# Antibody Design Against a Winged Helix-Turn-Helix Regulator

The target was a winged helix-turn-helix transcriptional regulator from a Chloroflexota bacterium.

Target sequence: MNLLWIRPVEVEQAFRPDERRVRDYVDLPSGVSESVDSLSDKLGISRRRCRRILESLVEQGVVQRRDFTDIQPLYVRFPSR

Starting Fv, with heavy (HC) and light (LC) chains each numbered sequentially: VH: QVQLVQSGAEVKKPGSSVKVSCKASGGSVSELAFSWVRQAPGQGLEWMGWIMPQLGMINYAQKFQGRVIITADESSNTAYMELNSLKSEDTAVYYCAKSGEKWYIGNKIIATDDKYIWGQGTMVTVSS VL: DIVLTQTPLSLPVSLGDQASISCRSSQSLLDSDGNTYLHWYLQKPGQSPKLLIYKASNRASGVPDRFSGSGSGTDFTLKISRVEAEDLGVYFCSQTIQTPYRTFGAGTKLELK

A model of the two together, with the target as the first chain:
């Protein structure tokens, strides 16, 4: 039956193009360090969607979130090799 | 606890360069993010730039772009700020600083340094 | 660059007075994350600046509760309910709405009458 077909991937289809763009960006071999604002500006994706995608990637262990006392969080992926 | 100790006062001639050091203890310079801020005598604070050494990330204030070089050296656990082509208006106290930080992966905190710390400042005087 | 305008530039007080310092931003400091990226520092004579208030209204560790920050958007206020001798010095507002960049206000000197 199709009830299990409503997995998170299916629920996220409205965000799939944007999630793919963010994922491709953070997977760059050089590594990344981006705020929600800087990523939104670079990719042309709304700040709300960027934040949701980035927080999901933090939960998945794809990126690390670096919280600071007085600036926005940075979402970090270290360079490959 | 992280501490930041800066190099001593310097007197420089116009046209020369200065390199101010900021030695970290209680933490690794490569894992921290540092800002450099200066203060001319009797005046306010001016952000010059910052570095995140693990990622090779460096950002400069537009005013200093082309004149300032911010670096870090893991072996000496020291961050540096070099200012070139000095002028009398560069006379100031130069500070290094770090913000409090937490690092997350998944729902776990994997690193914490929760103190907002400033170095003691380095007076640089530029005079003929 | 985002300009922060502090008023007054000098604020003479007697010990025990309430003090109020204003900071106005040329642009909104409210971020899409719901936080407002306006901060307050105190620099005592001969010392490095120290963080007092971050994100408009949060007291930094060890800051007495007589300090309070308020405001939103572009207009912000730091209040000291009862000025003590150790509160004398220069107060700076600072903004960080565009990470990692910062600007500072010109400062307000809190001094005895």
């Amino acid at each position: 039956m199709n009830l299990l077909w409503i997995r998170p991937v299916e629920v996220e289809q409205a965000f799939r193009p944007d999630e793919r763009r963010v994922r491709d960006y953070v997977d760059l071999p050089s590594g990344v360090s981006e705020s929600v604002d800087s990523l939104s500006d670079k990719l042309g994706i709304s700040r709300r969607r960027c934040r949701r995608i980035l927080e999901s990637l933090v939960e998945q262990g794809v990126v690390q979130r670096r919280d600071f006392t007085d600036i926005q969080p940075l979402y970090v992926r270290f360079p490959s090799r | 606890q992280v501490q930041l100790v800066q190099s001593g006062a310097e007197v420089k001639k116009p046209g020369s360069s200065v390199k101010v050091s900021c030695k970290a203890s209680g933490g690794s310079v490569s894992e921290l993010a540092f800002s450099w801020v200066r203060q001319a005598p009797g005046q306010g604070l001016e952000w010059m730039g910052w570095i995140m050494p693990q990622l090779g990330m460096i950002n400069y204030a537009q005013k200093f772009q082309g004149r300032v070089i911010i670096t870090a050296d893991e072996s000496s656990n020291t961050a540096y700020m070099e200012l070139n082509s000095l002028k009398s208006e560069d006379t100031a106290v130069y500070y290094c600083a770090k913000s409090g930080e937490k690092w997350y992966i998944g729902n776990k905190i994997i690193a914490t340094d929760d103190k907002y710390i400033w170095g003691q400042g380095t007076m640089v005087t530029v005079s003929s | 660059d985002i300009v922060l305008t502090q008023t007054p530039l000098s604020l003479p007080v007697s010990l025990g007075d309430q003090a109020s310092i204003s900071c106005r931003s040329s642009q909104s400091l409210l971020d899409s994350d719901g936080n407002t990226y306006l901060h307050w520092y105190l620099q005592k004579p001969g010392q490095s600046p120290k963080l007092l208030i971050y994100k408009a209204s949060n007291r930094a560790s060890g800051v007495p509760d007589r300090f309070s920050g308020s405001g939103s958007g572009t207009d912000f206020t730091l209040k000291i309910s009862r000025v003590e001798a150790e509160d004398l010095g220069v107060y700076f507002c600072s903004q960080t709405i565009q990470t990692p960049y910062r600007t500072f206000g010109a400062g307000t000197k809190l001094e005895l009458k």

Every structure, gain, loss and neutral result described here was computed rather than measured.

## Design 1

HC L55Q, HC G100I, HC Y116R and LC R102P were introduced together. HC L55 had packed against target S33, V76 and F78, and the HC G100 backbone had hydrogen-bonded to target T69. HC Y116 had hydrogen-bonded to target D70, with which LC R102 formed a salt bridge.

The design ranked far worse, and no reliable complex emerged. Disruption around target T69 and D70 was a plausible cause, though no change was isolated.

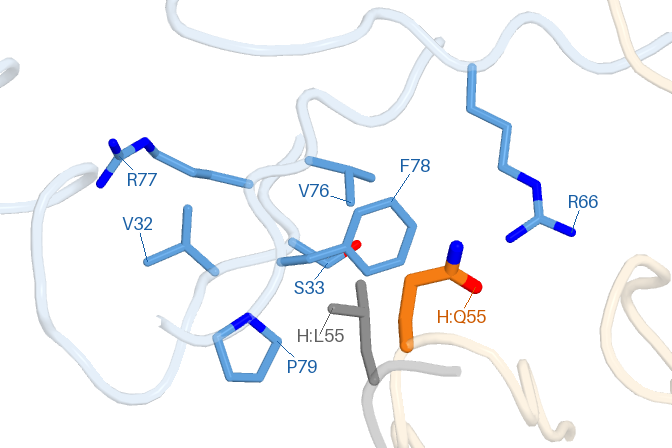
HC L55Q overlaid on the parent pose near target S33, V76 and F78, with the old side chain gray, the new one orange and target residues blue. Only one of the repeated predictions is pictured each time, with dashes for its possible hydrogen bonds; the text counts only contacts that most of the models share.

## Design 2

The changes were HC L32K, HC S99R, HC K102G and LC D33Y. HC S99 had hydrogen-bonded to target T69 and D70, and HC K102 had paired backbones with target D67. LC D33 had grazed target R51 and Q72, while HC L32 lacked a stable contact.

This combination ranked far worse, its placement uncertain. Arginine may have crowded the serine's site, and glycine may have loosened the backbone pairing.

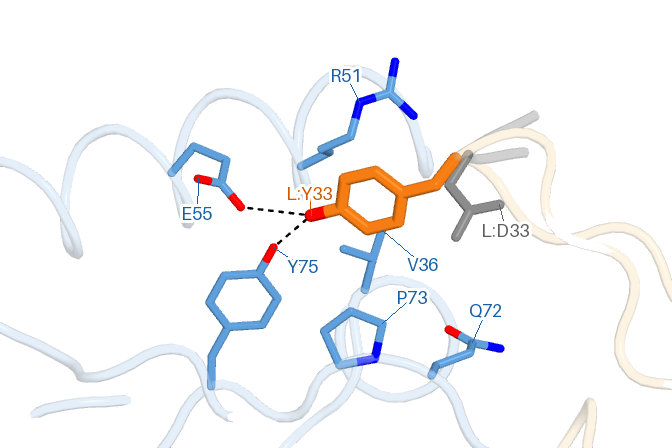
LC D33Y near target R51 and Q72.

## Design 3

LC D31Q replaced an aspartate that bridged to target R51 but lay near the like-charged target D37. LC I97L altered a residue whose backbone hydrogen-bonded to target Q72.

The ranking held steady. LC Q31 hydrogen-bonded to target D37, but the salt bridge disappeared, as did several bonds to target Q72. Relief of repulsion may have offset these losses.

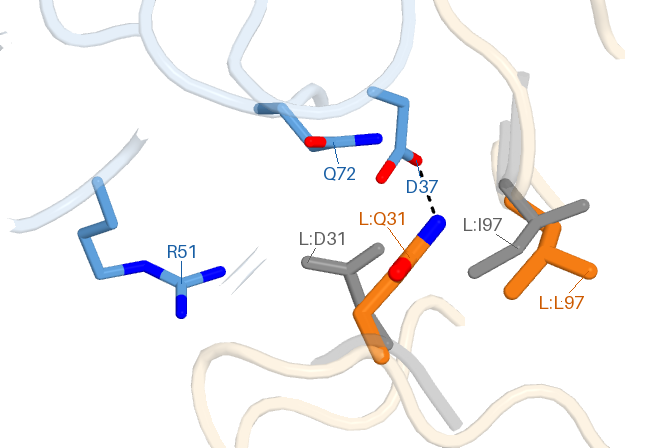
LC D31Q and LC I97L with target D37, R51 and Q72.

## Design 4

HC L55Y enlarged the leucine lying against target S33, V76 and F78. LC Y54N shrank a framework residue touching target T69.

The modelled interface deteriorated. Both replacements kept their partners, and LC K55 gained a bond to the target F68 backbone, so the contacts left the decline unexplained.

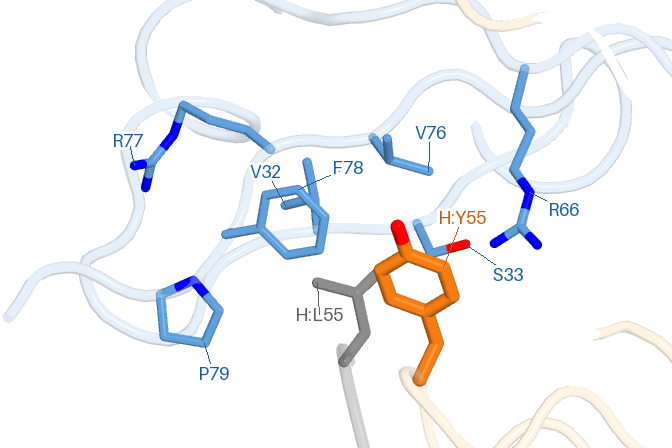
HC L55Y beside target S33, V76 and F78.

## Design 5

HC G106L added a side chain where the backbone paired with target V58. LC D31E lengthened the acid between target D37 and R51.

There was no appreciable difference in rank. HC L106 kept the pairing and reached target Q60 and G61. LC E31 lost the salt bridge while remaining near target D37, and LC T99 lost bonds to target Q72, perhaps cancelling the added packing.

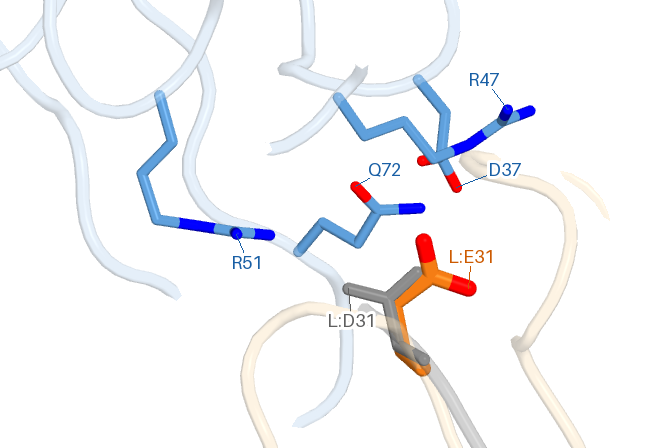
LC D31E among target D37, R47, R51 and Q72.

## Design 6

This design combined HC L32M, HC Y104F, LC Y37F and LC Q98F. HC Y104 had paired backbones with target R65 and packed against target R65 and D67, while LC Y37 had covered target D70 through Q72. LC Q98 had brushed target Q72, and HC L32 had no lasting partner.

It ranked worse. HC F104 preserved its contacts, but LC F37 left target D70, and HC S99 and HC G100 each lost a bond to target T69. A looser hold on this loop may have been responsible.

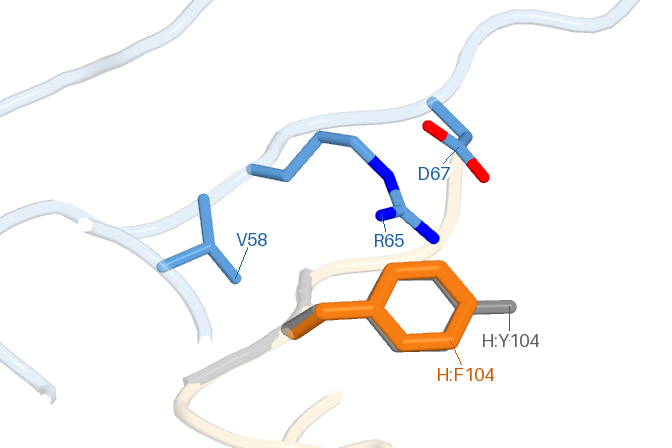
HC Y104F with target V58, R65 and D67.

## Design 7

The changes were HC M52F, HC Q54E, HC I105V and HC I110L. HC M52 had touched target F68 and L74, and HC Q54 target F78. Both isoleucines had met target Q64, with HC I105 also reaching target G61.

The result was neutral. A new salt bridge from HC E54 to target R66 apparently balanced reduced packing and the loss of the bond between HC Y116 and target D70.

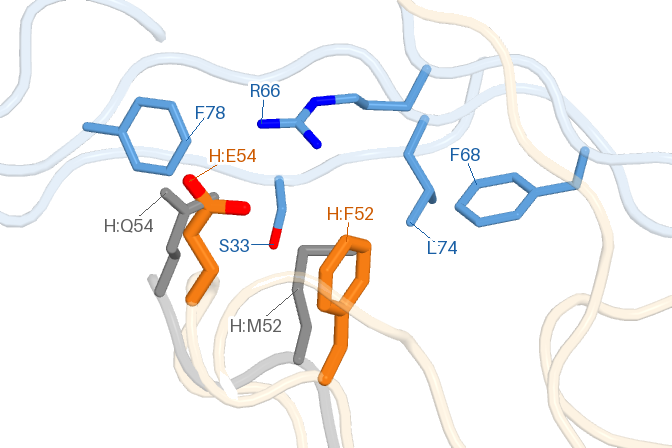
HC M52F and HC Q54E near target R66, F68, L74 and F78.

## Design 8

HC P53S replaced a proline with no persistent target contact, and HC I110L reshaped a side chain resting on target Q64.

The modelled interface improved, and this became the parent sequence. HC L110 stayed against target Q64, HC I105 gained target V63 and HC Y116 gained target T69, although HC L55 left target S33. Removing proline may have let the loops settle, but HC P53S was never tested alone.

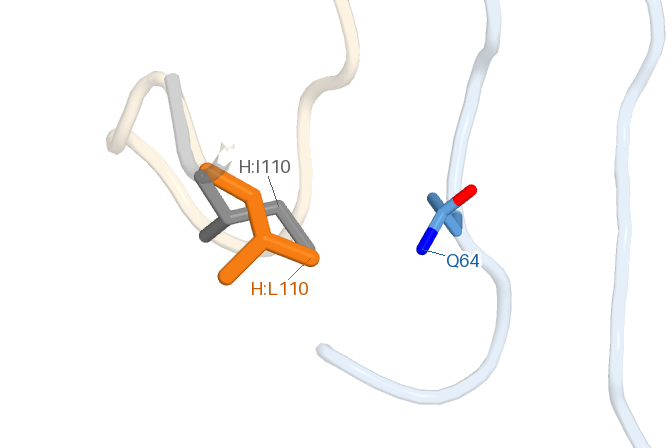
HC I110L beside target Q64.

## Design 9

HC K102Y and HC W103Q altered neighbors in CDR-H3. The lysine had paired backbones with target D67, and the tryptophan had lain across target Q64 and R66.

The pair ranked far worse and yielded no dependable pose. Losing the broad indole surface, or adding a ring beside it, may have unsettled the pairing with the target strand.

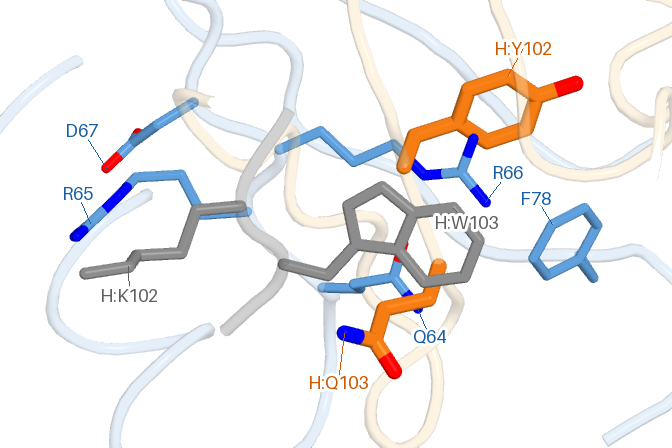
HC K102Y and HC W103Q overlaid on the parent pose near target Q64, R66 and D67.

## Design 10

HC L55N, HC E101Y, LC I97L and LC T99H came next. HC L55 had touched target V76 and F78, and HC E101 target F68. Both LC residues had hydrogen-bonded to target Q72, with LC T99 also touching target I71.

The design ranked level with the parent sequence. HC N55 traded hydrophobic packing for a hydrogen bond to target S33, and HC Y101 stayed on target F68. LC H99 retained only target I71, suggesting that the threonine's hydrogen bonds were dispensable.

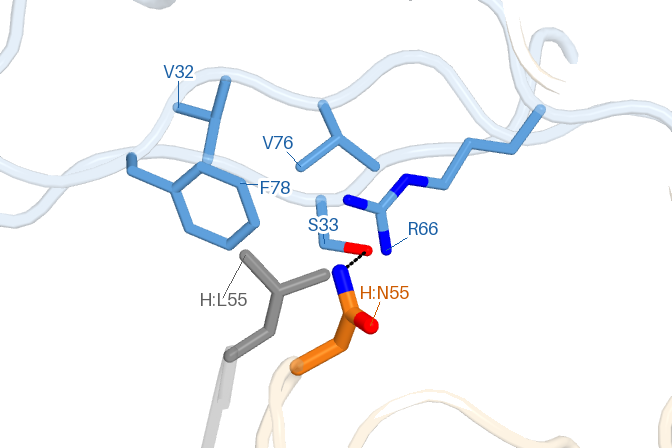
HC L55N near target S33, V76 and F78.

## Design 11

The changes were HC S99Q, HC Y104K, HC L110W and LC S32A. The original residues had respectively engaged target T69 and D70, R65 and D67, Q64, and R47 and R51.

The modelled interface deteriorated. HC Q99 and LC A32 lost the serines' hydrogen bonds, and HC W110 left target Q64. HC K104 kept the backbone pairing but placed positive charge beside target R65. Any of these could have contributed.

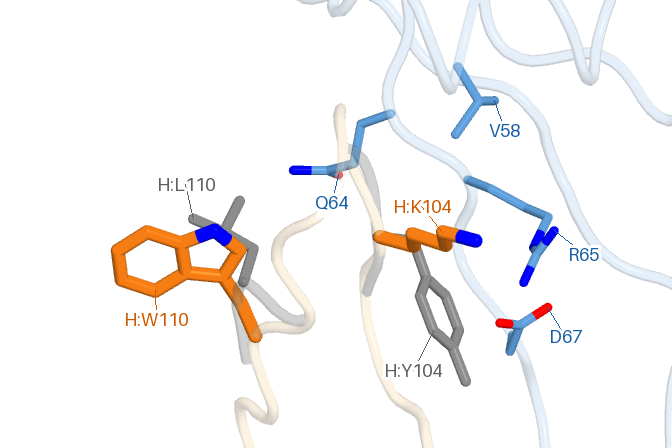
HC Y104K and HC L110W with target Q64, R65 and D67.

## Design 12

HC L55I, HC S99D, LC Y54P and LC R102M were combined. HC L55 had packed against target V76 and F78, and LC Y54 against target T69. HC S99 had bonded to target T69 and D70, and LC R102 had supplied D70 with a countercharge.

This ranked far worse, with no trustworthy binding geometry. Adding an acid near target D70 while removing its positive partner was probably unfavorable, and proline may have distorted the framework.

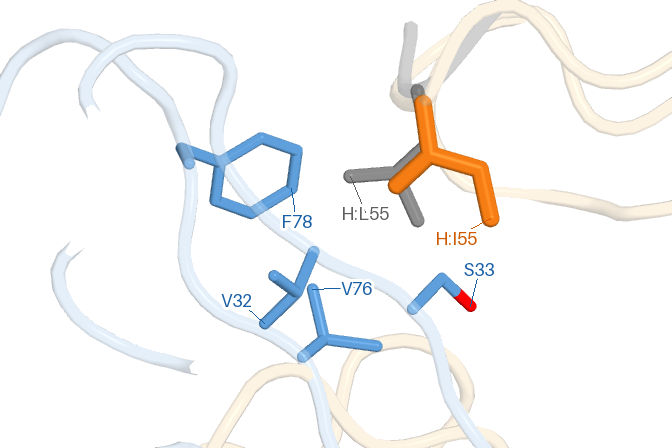
HC L55I overlaid on the parent pose near target V76 and F78.

## Design 13

HC L55M changed the leucine on target V76 and F78. HC S99G, HC Y116L and LC Y37I replaced hydroxyl-bearing residues that all contacted target D70.

The modelled interface deteriorated sharply. HC M55 spread across target G31, V32 and V76 through P79, but the other replacements largely or entirely lost contact. Extra peripheral packing apparently could not compensate for dismantling the site around target D70.

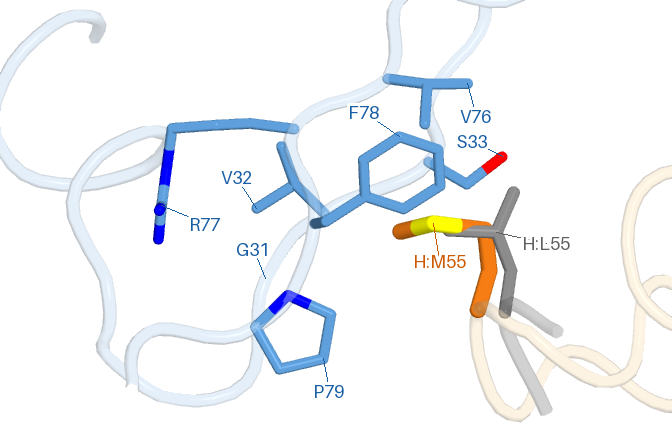
HC L55M with target G31, V32 and V76 through P79.

## Design 14

The changes were HC G106L, HC L110T, LC S32E and LC Q98Y. HC G106 had paired with target V58, HC L110 had touched target Q64, and LC S32 had engaged target R47 and R51. LC Q98 had no regular partner.

The ranking was essentially unchanged. HC L106 reached target G61 and LC E32 formed a salt bridge with target R47, while HC T110 only skimmed target Q64 and LC Y98 found no partner. These exchanges seemed to even out.

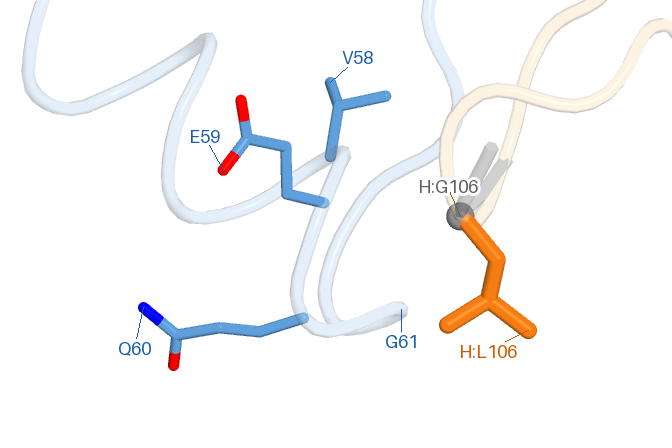
HC G106L beside target V58 through G61.

## Design 15

HC M52I, HC M57K, HC E101Q and LC T99L were made together. HC M52 had grazed target R66, F68 and L74, HC M57 had touched target S33, and HC E101 target F68. LC T99 had met target I71 and hydrogen-bonded to target Q72.

The design ranked better and became the parent sequence. HC I52, HC Q101 and the unchanged HC A33 packed against target F68. HC K57 bonded to the target S33 backbone and reached target L74, while LC L99 kept only target I71. Closer packing around hydrophobic target residues may have helped, though the credit could not be divided.

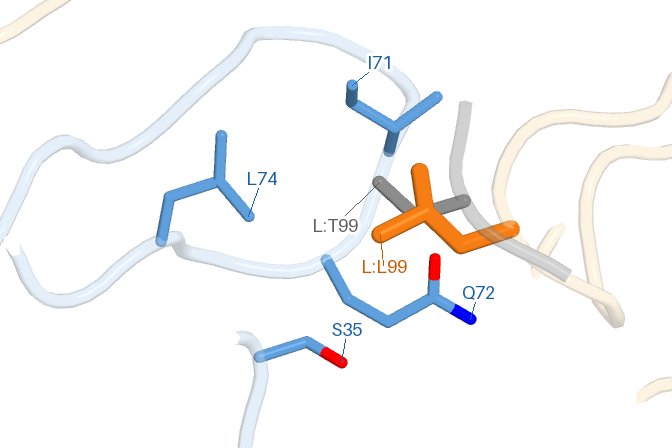
LC T99L near target I71, Q72 and L74.

## Design 16

HC I52F enlarged a residue on target F68. HC Y104F removed the hydroxyl from the ring against target R65 and D67.

The pair ranked far worse, although both positions kept their partners, leaving no explanation in the contacts. HC F52 had appeared in neutral design 7, whereas HC F104 had accompanied the decline in design 6, tentatively implicating the missing hydroxyl.

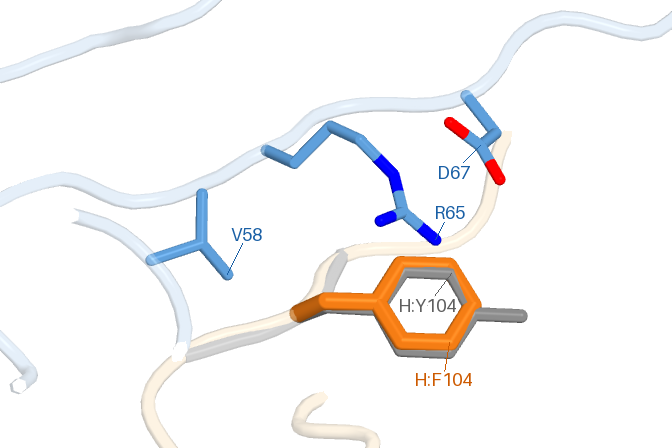
HC Y104F alongside target V58, R65 and D67.

## Design 17

HC S99V, HC K102H, HC Y104W and LC H39Y were introduced. HC S99 had hydrogen-bonded to target T69 and D70, and LC H39 to the D70 backbone. HC K102 and HC Y104 had paired with target D67 and R65, respectively.

The modelled interface deteriorated greatly. The backbone pairing survived, and HC W104 bonded to target D67. However, HC V99 lost the serine's bonds, LC Y39 switched its bond to target T69, and LC Y37 left target D70 and I71. Added bulk probably disturbed this polar site.

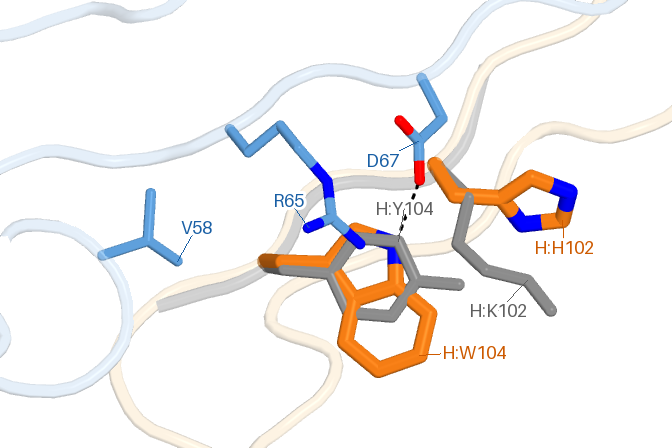
HC Y104W and HC K102H with target V58, R65 and D67.

## What the Predictions Favor

Design 15 was best overall, ranking far above the start with a confidently predicted interface. It carried HC M52I, HC P53S, HC M57K, HC E101Q, HC I110L and LC T99L.

Final sequence: VH: QVQLVQSGAEVKKPGSSVKVSCKASGGSVSELAFSWVRQAPGQGLEWMGWIISQLGKINYAQKFQGRVIITADESSNTAYMELNSLKSEDTAVYYCAKSGQKWYIGNKILATDDKYIWGQGTMVTVSS VL: DIVLTQTPLSLPVSLGDQASISCRSSQSLLDSDGNTYLHWYLQKPGQSPKLLIYKASNRASGVPDRFSGSGSGTDFTLKISRVEAEDLGVYFCSQTIQLPYRTFGAGTKLELK

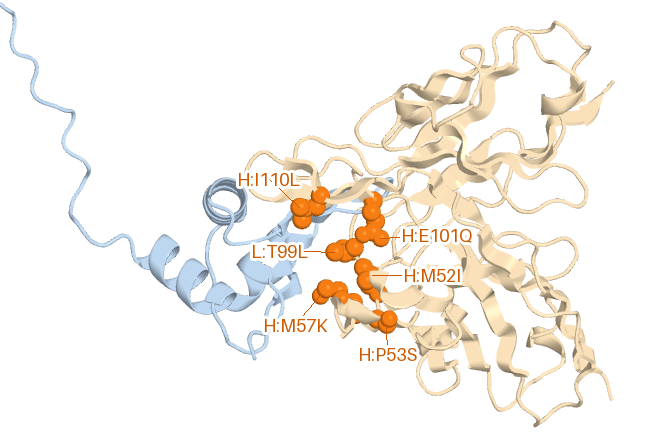
The final complex, with the target pale blue, the binder pale orange and side chains differing from the start as orange spheres.

The predictions favored a polar enclosure for target D70: a small hydroxyl at HC S99, a countercharge at LC R102, and hydrogen bonds or ring packing from HC Y116, LC Y37 and LC H39. They also favored CDR-H3 backbone pairing with target R65, D67 and T69, retaining HC G100, the basic HC K102 and the aromatic HC W103 and HC Y104. Every design that replaced one of these residues ranked worse, although always with accompanying changes.

Around this core, the preferred design set aliphatic HC I52, HC L55 and LC L99 against target F68, V76/F78 and I71, respectively, with HC K57 reaching the target S33 backbone. LC D31 and HC G106 tolerated the substitutions tried, without net gain. The models argued against placing like charges beside target D70 or R65, stripping the tyrosine hydroxyls, and sacrificing the central hydrogen bonds for peripheral packing.